# Tuning a minibinder against a secreted protein

The starting design was an 81-residue minibinder that laid a helix, two strands and a loop against its target, a secreted protein or one domain of it.

Target: MTMDEASMVGLMGRVTGAVGPGLVGEVIVRVRGGAEHFLAYPASAKDRIAPGTLVMVMEYLPPRTVYVSAAYDS

Starting design: SKKATREFLKAFLKKLRKAKNPKPVTIRAKSKEEAKEKQRKNLKKLGFSDEEIERFLEIQFAEGKVADANVEIEAVGAEEQ

A model of the two together, with the target as the first chain:
């Protein structure tokens, strides 16, 4: 049984590898009592998100990929 | 329901981006209830309504997402200094 998409959506994390068009980024999300790394794509295709930026998970693609949006303008 | 949650979160983020002086923070708390209260206070300072706050807390702290004790989560706050 696949992990439910709802298990990640709405959580916040931080970019550790730049996210943007043509990039495969990386984020850390604190989930289930730990910090886990995920491959990260921008939820809006034009977004560019620098390392250190706080993001929200908008979609989760199991097992280790999320689509994120920046939580504030940078 | 998943569709409604995504639409709420999109609107929530749009408002968050317009908030005064948002800053990334890490919430540390002894219990889930304490973490929720800290997040509630953060969101009130950022200008969210009680309705928006409670709905977001239901999503963020939904069953299985956050530990019951020794909570550490990423969040946004309106910290001064």
């Amino acid at each position: 049984m696949t992990m439910d998409e709802a298990s990640m959506v709405g959580l916040m994390g931080r970019v550790t590898g730049a996210v943007g068009p043509g990039l495969v980024g990386e984020v850390i999300v604190r989930v289930r009592g730990g910090a886990e790394h995920f491959l990260a794509y921008p939820a809006s295709a034009k977004d560019r998100i620098a390392p250190g930026t706080l993001v929200m998970v908008m979609e989760y693609l199991p097992p280790r990929t999320v689509y994120v949006s920046a939580a504030y303008d940078s | 329901s998943k569709k409604a949650t995504r639409e709420f979160l999109k609107a929530f983020l749009k408002k968050l981006r317009k908030a005064k002086n948002p800053k990334p923070v890490t919430i540390r708390a002894k219990s889930k209830e304490e973490a929720k209260e800290k997040q509630r206070k953060n969101l009130k300072k950022l200008g969210f309504s009680d309705e928006e706050i409670e709905r977001f807390l239901e999503i963020q702290f939904a069953e299985g997402k956050v530990a019951d004790a020794n909570v550490e989560i990423e969040a946004v706050g309106a910290e001064e200094q």

The binder's first helix covered a nonpolar patch around target Met56, Met58 and Ala71. Its first strand met target Leu54 and Tyr72, while glutamates on its second paired with target Arg14 and Arg30. From the loop, Lys65 hydrogen-bonded to the target's backbone.

Every structure and binding effect here was computed, not measured. Below, residues belong to the binder unless marked as the target's.

## 1. Position 24

Predicted affinity after changing proline 24 to alanine turned out higher. This first-strand residue stayed against target Leu54 but traded packing on target Tyr72 for a backbone hydrogen bond to it. Alanine has the backbone NH that proline lacks, which may explain the gain. The mutant became the current lead.

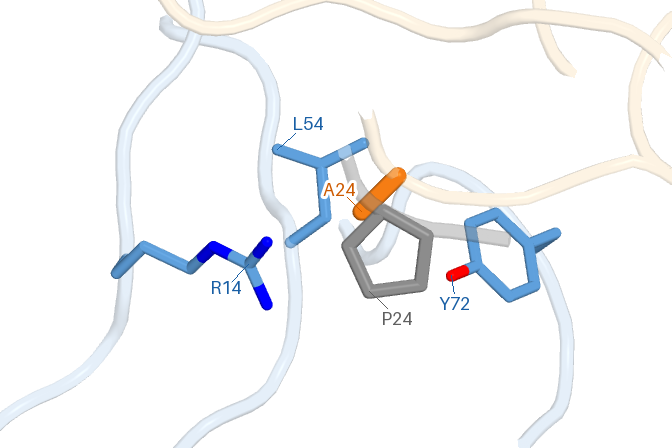
Proline 24 to alanine near target Leu54 and Tyr72, with the old side chain gray, the new one orange and target residues blue. These views use one predicted model apiece and draw its polar contacts as dashes; a bond that most other predictions lack is treated as absent in the text.

## 2. Position 13

The leucine 13 to alanine mutant seemed, in the model, to bind less strongly than the current lead. From the first helix, leucine had reached target Met56, Met58 and Ala71, whereas alanine met only Met58. A methyl group was probably too small to cover this patch.

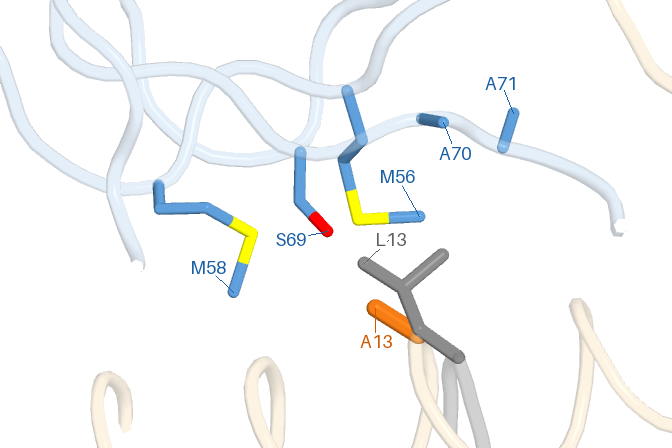
Leucine 13 to alanine beside target Met56, Met58 and Ala71.

## 3. Position 6

After changing arginine 6 to tyrosine, predicted binding improved. This first-helix position gave up a salt bridge with target Glu59 and instead rested against both that residue and target Met58. A broad ring may suit the edge of the methionine patch better than a charge does. The change was kept.

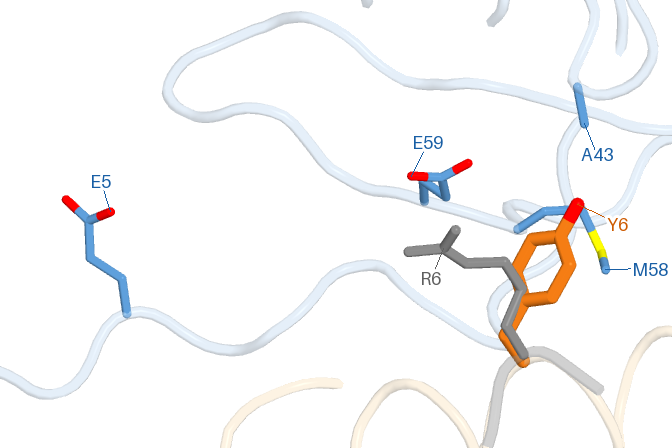
Arginine 6 to tyrosine beside target Met58 and Glu59.

## 4. Positions 9, 16, 72 and 73

Following leucine 9 to phenylalanine, leucine 16 to methionine, glutamate 72 to phenylalanine and isoleucine 73 to valine, computed affinity came out far lower. Phe9 reached further, to target Val9 and Gly10, but Met16 only grazed target Ala71, and Phe72 could not keep the salt bridge to target Arg30. Crowding or the missing charge could have contributed, though neither was tested alone.

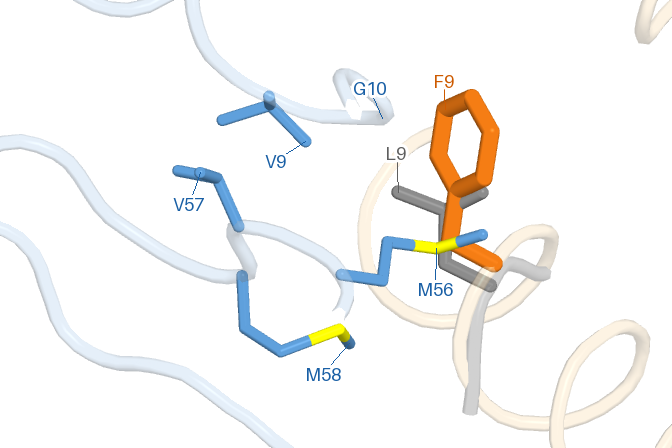
Leucine 9 to phenylalanine among target Val9, Gly10, Met56 and Met58.

## 5. Position 75

The alanine 75 to leucine mutant was predicted to bind less strongly than the current lead. Either side chain, on the second strand, only brushed target Met12 and Leu54. Elsewhere, Ala24 lost its hydrogen bond and Glu72 its salt bridge, suggesting that the added bulk shifted the fit.

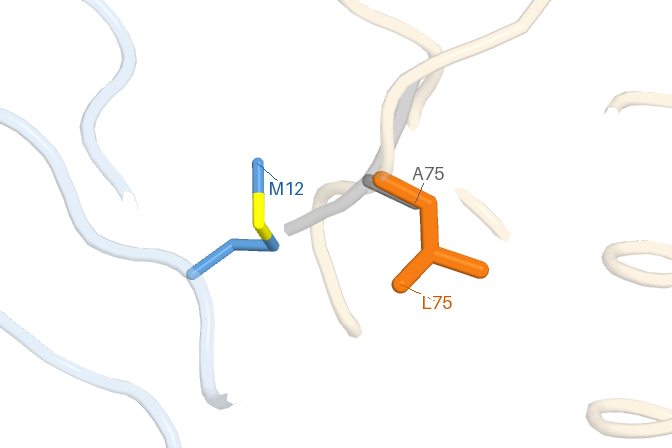
Alanine 75 to leucine near target Met12.

## 6. Position 9

After changing leucine 9 to isoleucine, modelled binding deteriorated. Both side chains lay against target Met56 and Met58, although nearby Tyr6 lost its packing on target Glu59. Isoleucine branches closer to the backbone and may have sat less comfortably in the helix.

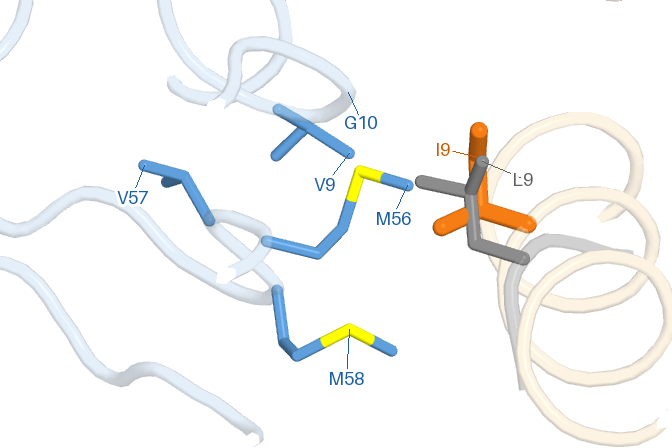
Leucine 9 to isoleucine beside target Met56 and Met58.

## 7. Positions 16, 63, 69 and 74

Following leucine 16 to isoleucine, glutamate 63 to proline, alanine 69 to glutamate and glutamate 74 to aspartate, predicted affinity turned out higher. The shorter Asp74 held on to target Met12 and Arg30 but released target Gly13 and Arg14. Ile16 only skimmed the target, and loop residues Pro63 and Glu69 made no lasting contact. These sparser contacts did not explain the gain, and no single change could be credited. All four were carried forward.

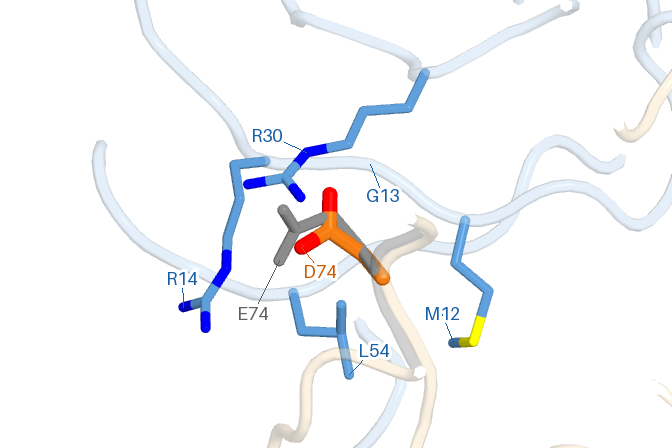
Glutamate 74 to aspartate near target Met12, Arg14 and Arg30.

## 8. Position 64

The glycine 64 to glutamine mutant appeared, by prediction, to bind about as strongly as the current lead. This loop position made only glancing contact with target Arg32 before and after, so glutamine apparently had little to grip. Glycine stayed.

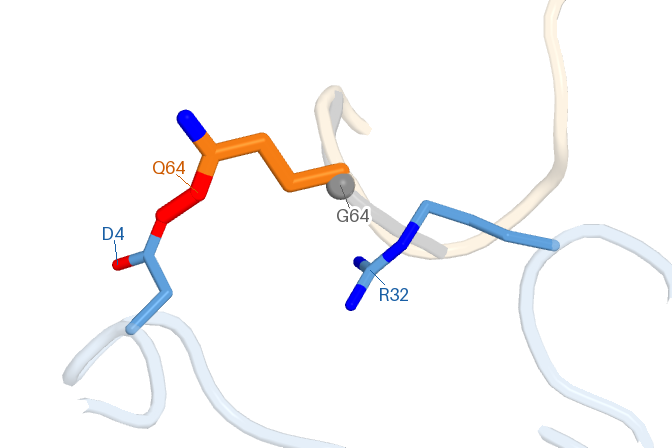
Glycine 64 to glutamine near target Asp4 and Arg32.

## 9. Position 12

With phenylalanine 12 changed to tyrosine, computed binding weakened. Tyrosine pressed against target Met56, which phenylalanine had hardly reached, so the contacts did not account for the loss. The added hydroxyl may have been poorly accommodated on this nonpolar helix face.

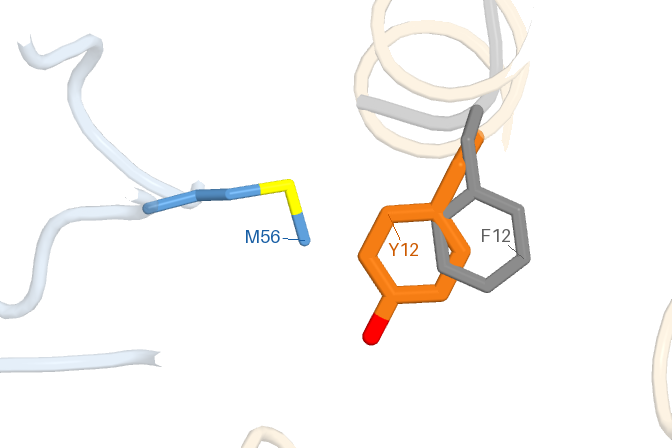
Phenylalanine 12 to tyrosine beside target Met56.

## 10. Positions 6, 9, 67 and 74

Following tyrosine 6 to arginine, leucine 9 to asparagine, alanine 67 to proline and aspartate 74 to glutamate, predicted affinity was far lower. Arg6 formed salt bridges with target Glu5 and Glu59, Glu74 regained target Arg14, and Pro67 met target Gly33. However, positions 6 and 9 both let go of target Met58. Lost nonpolar packing plausibly outweighed the new charge pairs.

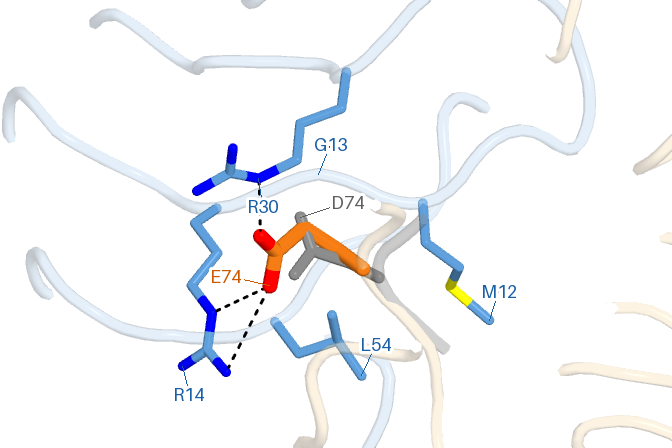
Aspartate 74 to glutamate near target Met12, Arg14 and Arg30.

## 11. Position 6

The tyrosine 6 to arginine mutant seemed, in the model, to bind less strongly than the current lead. The salt bridge to target Glu59 returned, but the ring's packing on target Met58 and Glu59 disappeared. This isolated reversal supported the idea that covering the surface here mattered more than pairing charges.

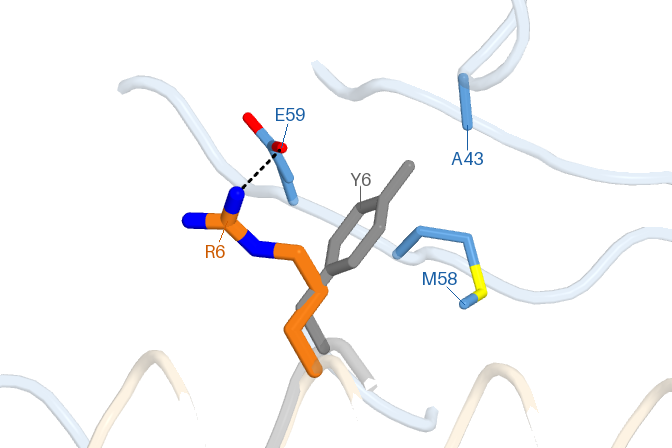
Tyrosine 6 to arginine beside target Met58 and Glu59.

## 12. Positions 6, 9, 13 and 65

After tyrosine 6 to glutamate, leucine 9 to arginine, leucine 13 to lysine and lysine 65 to arginine, predicted binding deteriorated sharply. Glu6 had no stable partner, positions 9 and 13 left target Met56, and Arg17 lost its hydrogen bond to the backbone of target Ala70. Arg65 kept the loop's hydrogen bonds and also bonded to target Ser7, so placing charges over the methionine patch was the likelier cause.

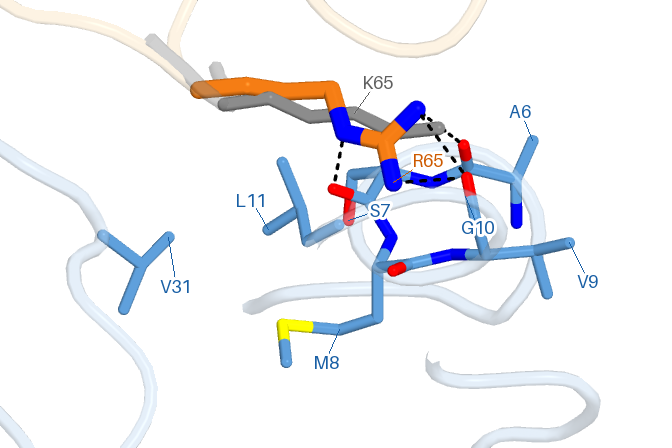
Lysine 65 to arginine near target Ala6, Ser7, Met8 and Val9.

## 13. Position 72

Computed affinity after changing glutamate 72 to aspartate was essentially unchanged. The shorter side chain no longer lay along target Arg30 but kept the salt bridge, suggesting that charge mattered more than length at this strand position. The current lead retained glutamate.

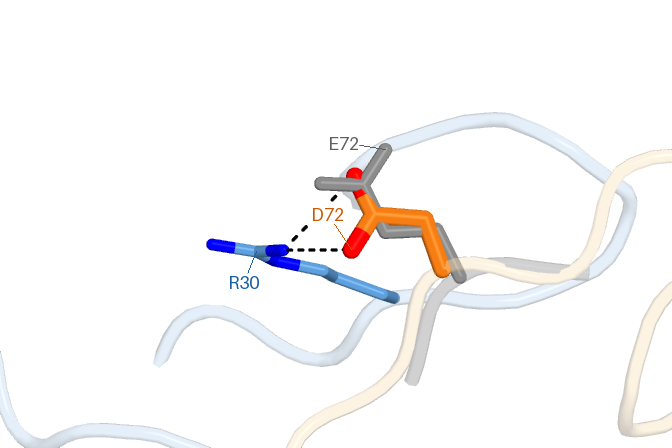
Glutamate 72 to aspartate beside target Arg30.

## 14. Positions 6, 56, 65 and 73

The mutant combining tyrosine 6 to leucine, phenylalanine 56 to glutamine, lysine 65 to tryptophan and isoleucine 73 to glutamate was predicted to bind far less strongly than the current lead. It could not be placed reliably on the target, leaving its contacts unknown. The changes removed rings that had covered target Met56 and Met58, along with the lysine that had gripped the target's backbone. Any of these losses may have mattered.

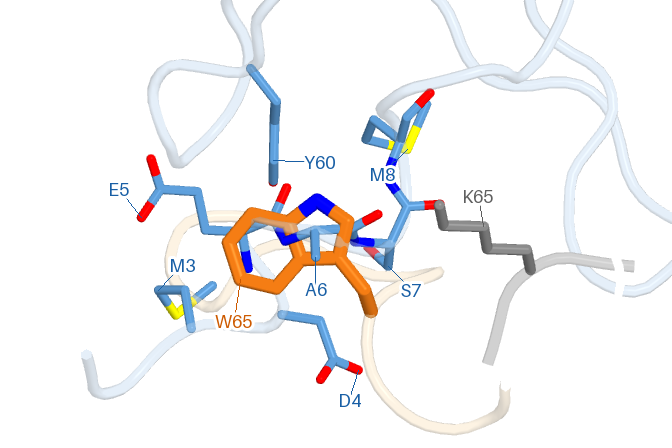
Lysine 65 to tryptophan, with the mutant overlaid on the current lead's pose, near target Glu5, Ala6 and Ser7.

## 15. Positions 6, 17, 59 and 74

After tyrosine 6 to lysine, arginine 17 to methionine, isoleucine 59 to valine and aspartate 74 to leucine, modelled binding fell steeply. Lys6 paired with target Glu59 but left target Met58. Met17 could not supply arginine's hydrogen bond to target Ala70, nor Leu74 the salt bridge to target Arg30, while position 59 remained marginal. The cost may have been shared among several changes.

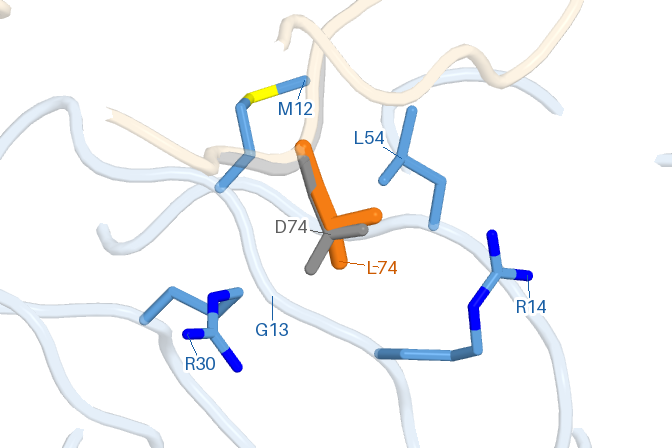
Aspartate 74 to leucine near target Gly13, Arg30 and Leu54.

## 16. Position 42

Predicted affinity after changing asparagine 42 to valine turned out lower. Neither residue, on the second helix, touched the target consistently, so the contacts offered no explanation. An effect on the binder's own fold was one possibility.

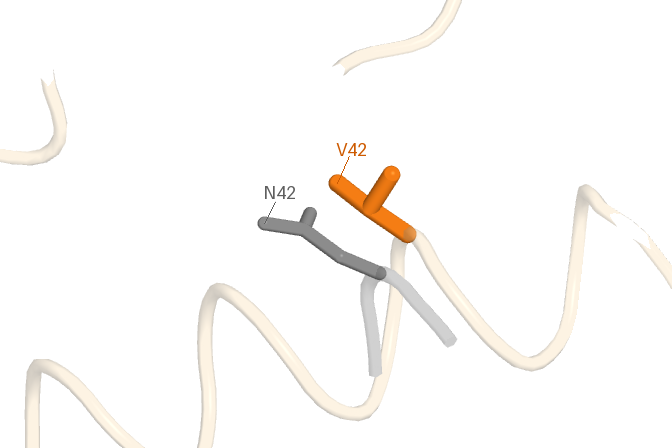
Asparagine 42 to valine, with no target residue near enough to show.

## The final design

The best design was mutant 7, predicted to bind far better than the start and with a confidently modelled interface. It carried arginine 6 to tyrosine, leucine 16 to isoleucine, proline 24 to alanine, glutamate 63 to proline, alanine 69 to glutamate and glutamate 74 to aspartate.

Final design: SKKATYEFLKAFLKKIRKAKNPKAVTIRAKSKEEAKEKQRKNLKKLGFSDEEIERFLEIQFAPGKVADENVEIDAVGAEEQ

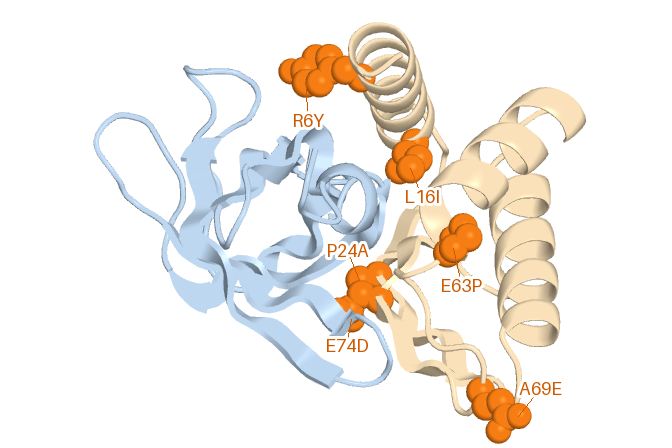
The final complex, with the target pale blue, the binder pale orange and side chains that differ from the start as orange spheres.

## What this target wants

The predictions favored uncharged cover over target Met56 and Met58: tyrosine at position 6 and leucines at 9 and 13, supported by Phe56. They also preferred alanine to proline at 24, where the backbone bonded to target Tyr72.

Around that patch, the best design used Arg17 and Lys65 to hydrogen-bond to the target's backbone, though neither was changed alone. Acidic side chains at 72 and 74 paired with target Arg30, and either length served at 72.

The predictions disfavored charges over the methionine patch, even when they added salt bridges. They also argued against shrinking Leu13, enlarging Ala75, and introducing isoleucine at 9, tyrosine at 12 or valine at 42.